Nanobody design against a Gloeobacter DUF2511 domain-containing protein

Target, the Gloeobacter DUF2511 domain-containing protein: MMRTWINSLVLLSVVGATVVGCSSGPKIEGRVVKQEARKVDFGASWPFTVDKGDLACINGSQLVFIARGRAYALNEAAARKFDPIDSIQADDPDLERAKQGIKMPLDAFIDKGRQLCSQSY

Starting nanobody, numbered sequentially along the chain: QVQLQESGGGLVQAGGSLRLSCAASGSIFSILRVDWDRQAPGKQRELVATIYDFGLIIYADSVKGRFTISRDNAKNTVYLQMNSLKPEDTAVYYCNALIEVPGRPPQRYWGQGTQVTVSS

Here is the predicted structure of the unmutated complex.
């Protein structure tokens, strides 16, 4: 059963709170918008063999994952300039599928990256 | 046509410094990315540093804080400043670049390599 909530408009101004030292939000430097991504925060759909890295959107459309001293392409727009993701993509958790060379899907991670691109304007 | 020329290698004592240069020449529309790789005897080639046209710089963990990649766009030249050198840094250093020439998709070009030897 879904209900619309009556919002207490007066009390919900916490979004504008000053946050010193909080690094959960994206960082913007020129044409690059990036944010740290960690396996522990992402959950079971984490598709990489490394436990953390930087998710970055470049020029509003190129998605990359930065880890182990490399920037890996997550989408077609990035593929011409950045490294293939294959070397750090984890195997599928199903042992039979992993034996066939099937890798963890990137879809959930790419969807998160598209949200980052929309913040760059 | 497009050529990459490395320079600046040599013999240096541990703790010393060297600056490598990678100069690109020919019909160049843009240089999208320049990598420095190295290969020590009996080891696999490894990526050392990358600089992209939009300014992103990435270092291998083994050189972070000691090496600095930079570029001079007017000269189509990329530099690798190597400080606090260790014997483990002994290798042939290669530059390679993803370069766009007029009328063609971007392609990779490689230099011939320059030897860096760090004595203990």
């Amino acid at each position: 059963m879904m209900r619309t909530w009556i919002n207490s408009l007066v009390l919900l101004s916490v979004v504008g709170a000053t946050v010193v030292g909080c690094s959960s939000g994206p960082k913007i430097e020129g044409r690059v918008v990036k944010q740290e991504a960690r396996k522990v925060d992402f959950g079971a759909s984490w598709p990489f063999t490394v436990d953390k890295g930087d998710l970055a959107c470049i020029n509003g459309s190129q998605l990359v994952f930065i880890a182990r001293g490399r920037a890996y392409a997550l989408n077609e727009a990035a593929a011409r300039k950045f490294d293939p993701i294959d070397s750090i993509q984890a195997d599928d958790p199903d042992l039979e599928r992993a034996k066939q060379g099937i890798k963890m899907p990137l879809d959930a991670f790419i969807d998160k990256g598209r949200q980052l691109c929309s913040q760059s304007y | 046509q497009v050529q990459l020329q490395e320079s600046g290698g040599g013999l240096v004592q541990a703790g010393g410094s060297l600056r490598l240069s990678c100069a690109a020449s020919g019909s160049i529309f843009s240089i999208l990315r320049v990598d420095w790789d190295r290969q020590a005897p009996g080891k696999q080639r490894e990526l050392v540093a990358t600089i992209y046209d939009f300014g992103l710089i990435i270092y291998a963990d083994s050189v972070k804080g000691r090496f600095t990649i930079s570029r001079d766009n007017a000269k189509n030249t990329v530099y690798l400043q190597m400080n606090s050198l260790k014997p483990e840094d002994t290798a042939v250093y290669y530059c390679n670049a993803l370069i766009e020439v007029p009328g063609r998709p971007p392609q990779r070009y490689w230099g011939q390599g320059t030897q860096v030897t760090v004595s203990s």

All structures and binding outcomes described here were computed, not measured.

1. The first mutant changed nanobody arginine 33 to glycine in CDR1. The arginine had formed a salt bridge with target Asp83 and a hydrogen bond to the Lys81 backbone, despite lying near the like-charged Arg70. Predicted binding was greatly reduced from the starting design, which remained the parent. No reliable pose emerged, probably because glycine has no side chain to make either bond.

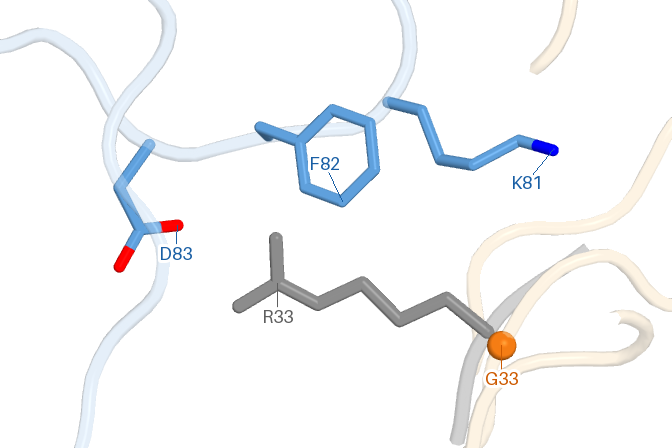
Arginine 33 to glycine, overlaid on the parent pose near target Lys81, Phe82 and Asp83, with the old side chain gray, the new orange and the target blue. Here and below, any dashes link polar atoms that lie close in one sampled model; the text follows the consensus of the predictions, so the two can differ.

2. Three replacements came together: arginine 33 to glutamate, phenylalanine 54 to valine (CDR2) and leucine 98 to glutamate (CDR3). Phe54 had rested against target Val32, Ile58 and Phe82, while Leu98 grazed Arg80 and Lys81. The modelled interface deteriorated, and the parent was kept. In a different pose, Glu33 paired with target Lys81 and hydrogen-bonded to Asn59 and Gln62, Val54 touched Gly30 and Val32, and Glu98 found no lasting partner. These contacts apparently did not compensate for the original ones.

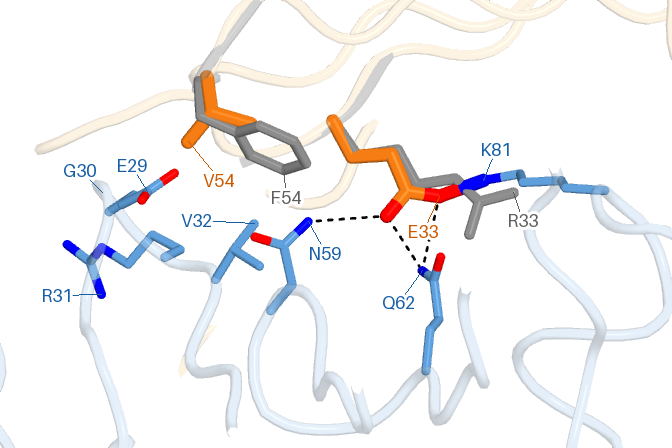
Phenylalanine 54 to valine and arginine 33 to glutamate, with the parent overlaid on the new pose near target Val32, Asn59, Gln62 and Lys81.

3. In CDR3, leucine 98 to glutamate was paired with glutamate 100 to arginine. Leu98 had lightly touched target Arg80 and Lys81; Glu100 had no consistent contact. The mutant was far less likely to bind, by the model, and was dropped. Its placement was uncertain. An arginine near this basic helix may have been repelled, though neither replacement was tested alone.

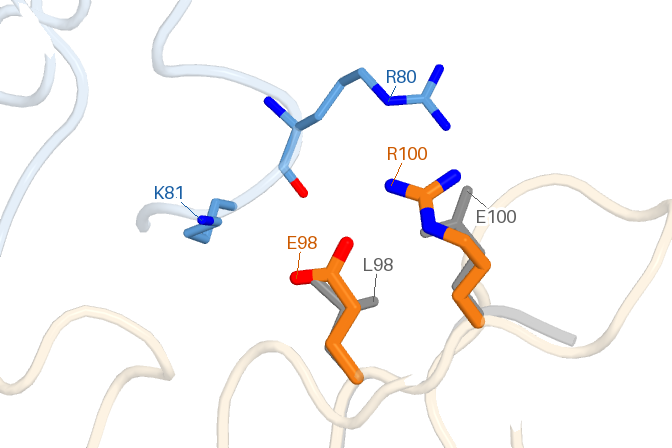
Leucine 98 to glutamate and glutamate 100 to arginine, overlaid on the parent pose near target Arg80 and Lys81.

4. This mutant combined arginine 33 to lysine, phenylalanine 54 to arginine and leucine 98 to tyrosine. The old residues had respectively bridged to target Asp83, covered the hydrophobic patch around Val32 and brushed Lys81. It was expected to be a much weaker binder and was set aside. No pose was convincing; Arg54 may have brought unwelcome positive charge toward target Arg31.

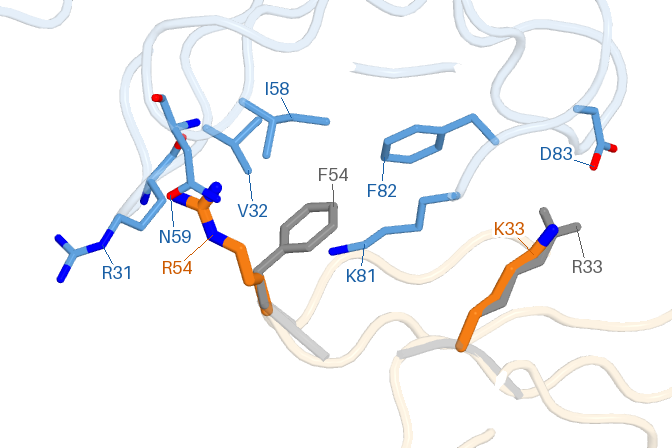
Phenylalanine 54 to arginine and arginine 33 to lysine, overlaid on the parent pose near target Arg31, Val32 and Asp83.

5. Leucine 32 to aspartate (CDR1) accompanied aspartate 53 to glutamate (CDR2). Leu32 had just reached target Lys81, with which Asp53 formed a salt bridge. Predicted binding improved, and this mutant became the parent. Both new acids paired with the lysine, suggesting a better charge match, although their contributions could not be separated. Nanobody Tyr52 shifted from target Lys81 to Ala71, and nanobody Phe54 from target Val32 and Phe82 to Arg31 and Asn59.

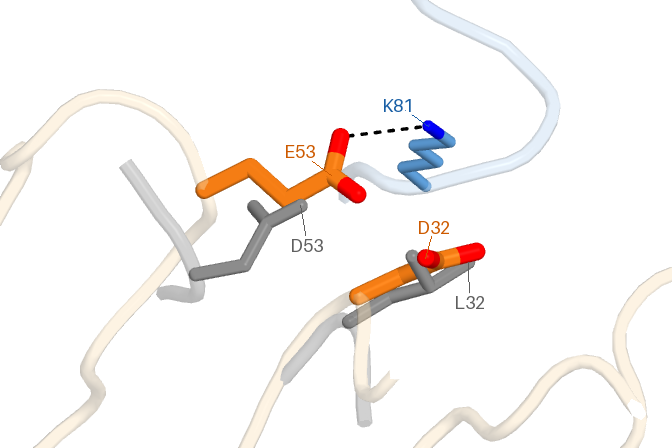
Leucine 32 to aspartate and aspartate 53 to glutamate beside target Lys81.

6. Next came aspartate 32 to serine, with tyrosine 52 to histidine and isoleucine 58 to alanine in CDR2. Asp32 had paired with target Lys81, Tyr52 had contacted Ala71 and Phe82, and the isoleucine had lain across Ile66, Gly69, Arg70 and Ala71. Predicted binding fell sharply, so the parent stood. The model could not settle on a pose, plausibly because a charge and much nonpolar surface disappeared together.

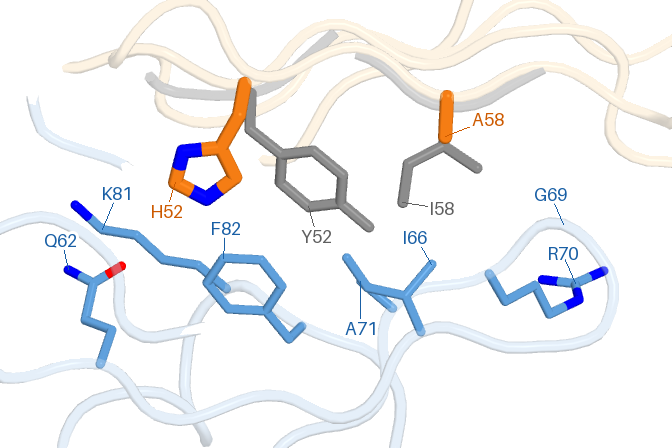
Isoleucine 58 to alanine and tyrosine 52 to histidine, overlaid on the parent pose near target Ile66, Ala71 and Phe82.

7. CDR2 received glutamate 53 to asparagine, phenylalanine 54 to histidine and isoleucine 58 to phenylalanine. Glu53 had bridged to target Lys81, Phe54 had touched Arg31, Ile58 and Asn59, and the nanobody's isoleucine had covered Ile66 and Gly69 through Ala71. The modelled interface deteriorated badly, and the mutant was discarded. With no dependable pose, the lost charge and the bulkier ring at 58 were both possible causes.

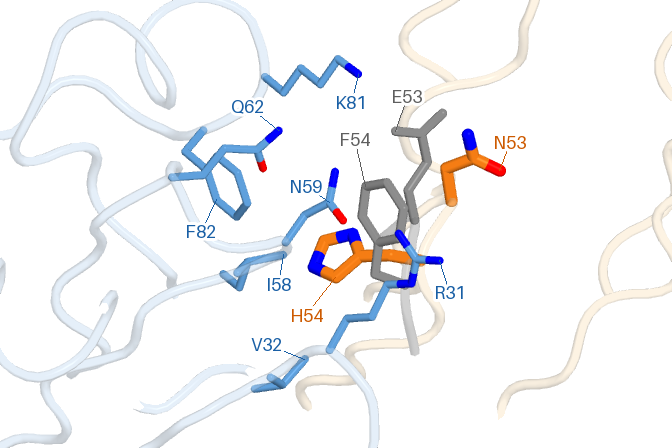
Phenylalanine 54 to histidine and glutamate 53 to asparagine, overlaid on the parent pose near target Arg31, Asn59 and Lys81.

8. Glutamate 100 to aspartate shortened a side chain that skimmed target Lys81. Predicted binding was essentially unchanged, and the parent was retained. Asp100 made no persistent contact, while nanobody Asp32 switched its salt bridge from target Lys81 to Arg80. Acid length seemed to matter little at this peripheral position.

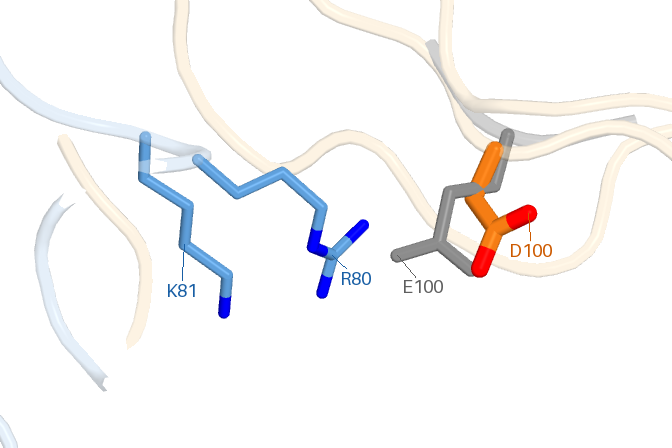
Glutamate 100 to aspartate near target Arg80 and Lys81.

9. Leucine 98 to phenylalanine was combined with proline 106 to glycine, both in CDR3. Leu98 now sat against target Lys81, and Pro106 grazed Arg80. By the model, binding became much less likely, and the mutant was not kept. It lacked a credible pose; the ring may have crowded the target helix.

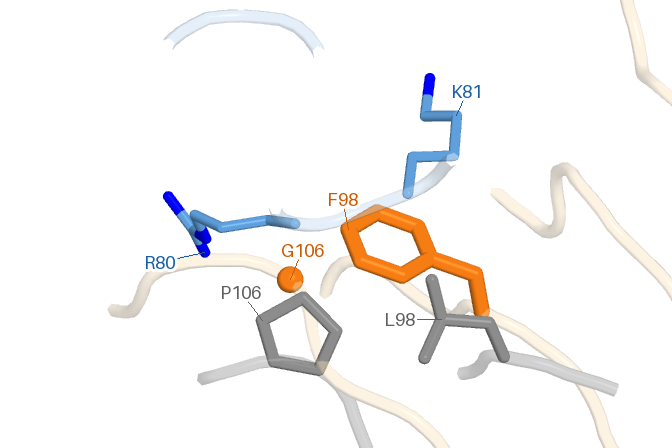
Leucine 98 to phenylalanine and proline 106 to glycine, overlaid on the parent pose near target Arg80 and Lys81.

10. Isoleucine 58 to leucine reshaped the side chain lying on target Ile66, Gly69, Arg70 and Ala71. Predicted binding stayed about level, leaving the parent in place. Leu58 kept the same partners, as might be expected of a similarly sized aliphatic residue. Elsewhere, nanobody Phe54 returned to target Val32 and Phe82, and nanobody Asp32 lost its salt bridge.

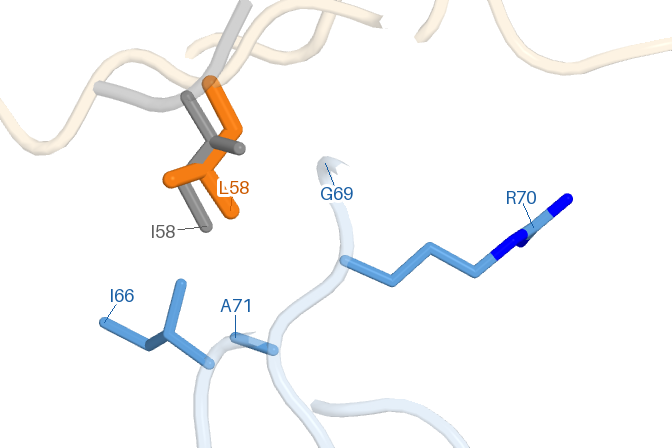
Isoleucine 58 to leucine against target Ile66, Gly69, Arg70 and Ala71.

11. Isoleucine 58 to leucine was then joined by phenylalanine 29 to leucine (CDR1) and proline 106 to glycine. The isoleucine had covered the same target patch, Phe29 had no regular contact, and Pro106 had brushed target Arg80. The mutant was expected to be a stronger binder and became the parent. All three positions kept their contacts or lack of them, and the surrounding shifts resembled mutant 10, including loss of the Asp32 salt bridge. The contacts did not explain the gain, though altered loop flexibility might.

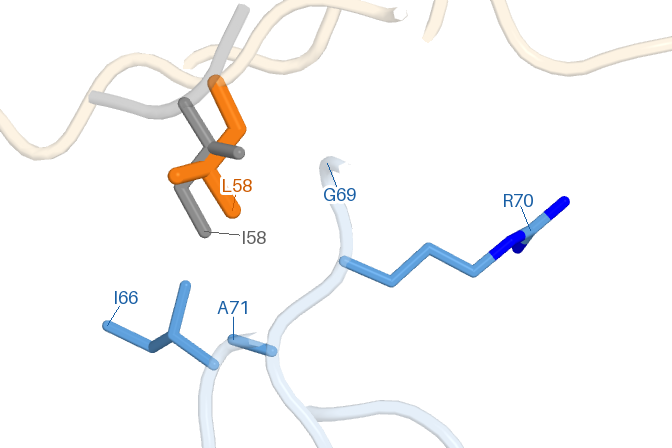
Isoleucine 58 to leucine in mutant 11, beside target Ile66, Gly69, Arg70 and Ala71.

12. Phenylalanine 54 to alanine removed the ring that contacted target Val32, Ile58 and Phe82. The modelled interface improved, and the replacement was carried forward. Ala54 touched target Arg31, nanobody Glu53 gained hydrogen bonds to target Asn59 and the Arg31 backbone, and nanobody Tyr52 regained target Ala71. The small side chain probably let CDR2 settle closer, making polar contacts worth more than the ring's packing.

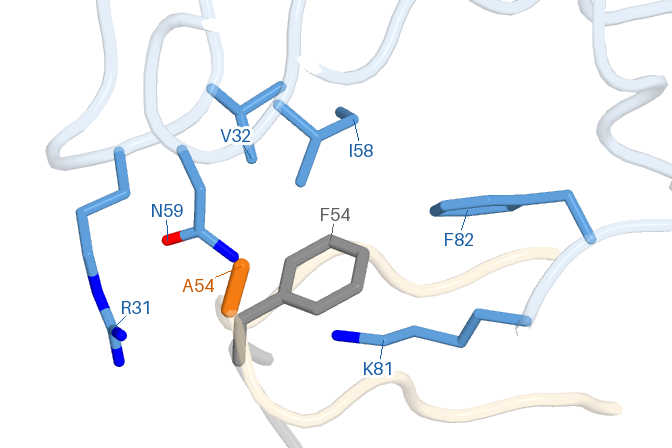
Phenylalanine 54 to alanine near target Arg31, Val32, Ile58 and Phe82.

13. Arginine 33 to lysine and glutamate 53 to aspartate preserved both charges. Arg33 had held target Asp83 and the Lys81 backbone; Glu53 had bridged Arg31 and Lys81 and hydrogen-bonded to Asn59 and the Arg31 backbone. Predicted binding was reduced, so the parent stayed. Lys33 retained only target Asp83, and Asp53 only Lys81. Reach and hydrogen bonding therefore appeared to matter beyond charge alone.

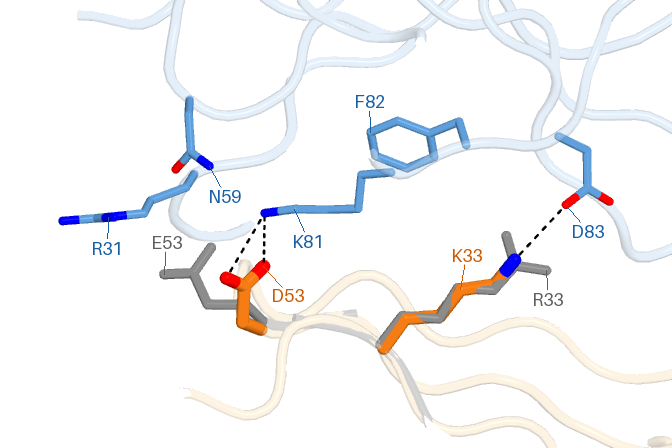
Glutamate 53 to aspartate and arginine 33 to lysine near target Arg31, Asn59, Lys81 and Asp83.

14. Arginine 33 to valine came with tyrosine 52 to phenylalanine. Arg33 had bonded to target Lys81 and Asp83, and Tyr52 had leaned on Ala71 and Phe82. A far weaker binder was predicted, and neither replacement was kept. No trustworthy pose was found. Given mutant 1, losing the arginine was the likelier cause.

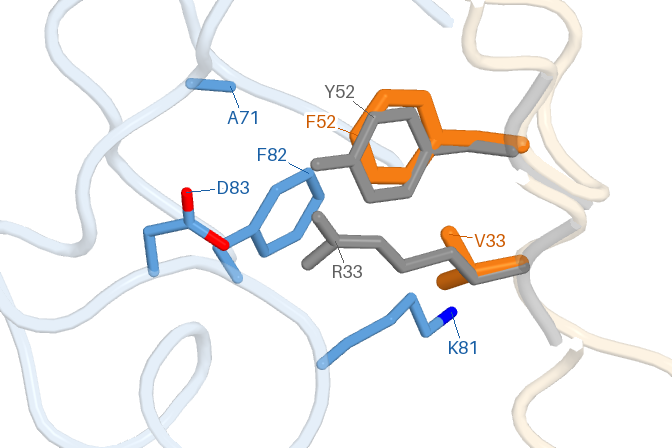
Tyrosine 52 to phenylalanine and arginine 33 to valine, overlaid on the parent pose near target Ala71, Phe82 and Asp83.

15. This mutant carried aspartate 32 to leucine, arginine 33 to glutamate and leucine 58 to phenylalanine. The old residues had contacted target Lys81, Asp83 and the patch around Ile66, respectively. Predicted binding dropped steeply, and the parent was retained. The pose was unresolved; Glu33 may have been repelled by target Asp83, and Phe58 may have fitted poorly.

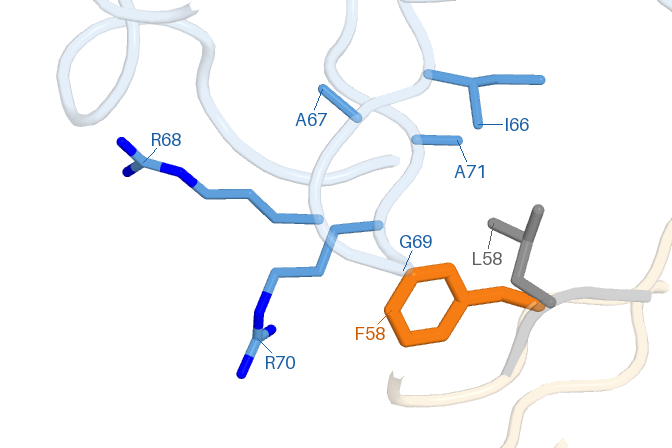
Leucine 58 to phenylalanine, overlaid on the parent pose near target Ile66 through Ala71.

Mutant 12 was the best design overall, carrying Leu29, Asp32, Glu53, Ala54, Leu58 and Gly106. Its interface was confidently modelled, and its predicted binding was greatly improved over the start.

Final nanobody: QVQLQESGGGLVQAGGSLRLSCAASGSILSIDRVDWDRQAPGKQRELVATIYEAGLILYADSVKGRFTISRDNAKNTVYLQMNSLKPEDTAVYYCNALIEVPGRPGQRYWGQGTQVTVSS

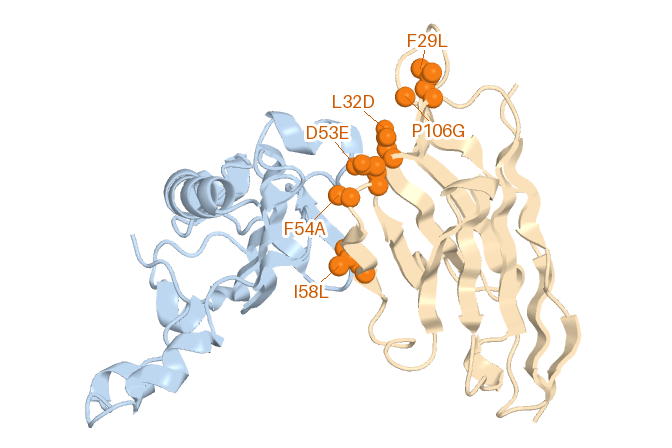
The final complex, with the target pale blue, the nanobody pale orange and side chains that differ from the start as orange spheres.

The predictions favored arginine at nanobody position 33, bonding to target Asp83 and the Lys81 backbone; every mutant lacking it fared worse. They also favored acids facing the target's basic residues: Glu53 spanning Arg31 and Lys81, Asp32 beside Lys81 and, less decisively, Glu100 at Arg80. Alanine was preferred to phenylalanine at 54. Nonpolar contact came from nanobody Tyr52 on target Ala71 and Phe82, and from leucines at 47, 56, 58 and 98 on target Arg70, Val32, Ile66 and Lys81, respectively, with isoleucine equally acceptable at 58. The predictions argued against losing Arg33 and, on evidence from combined replacements only, against shortening or neutralizing Glu53, placing aromatic rings at 58 or 98, or adding arginine at 54 or 100.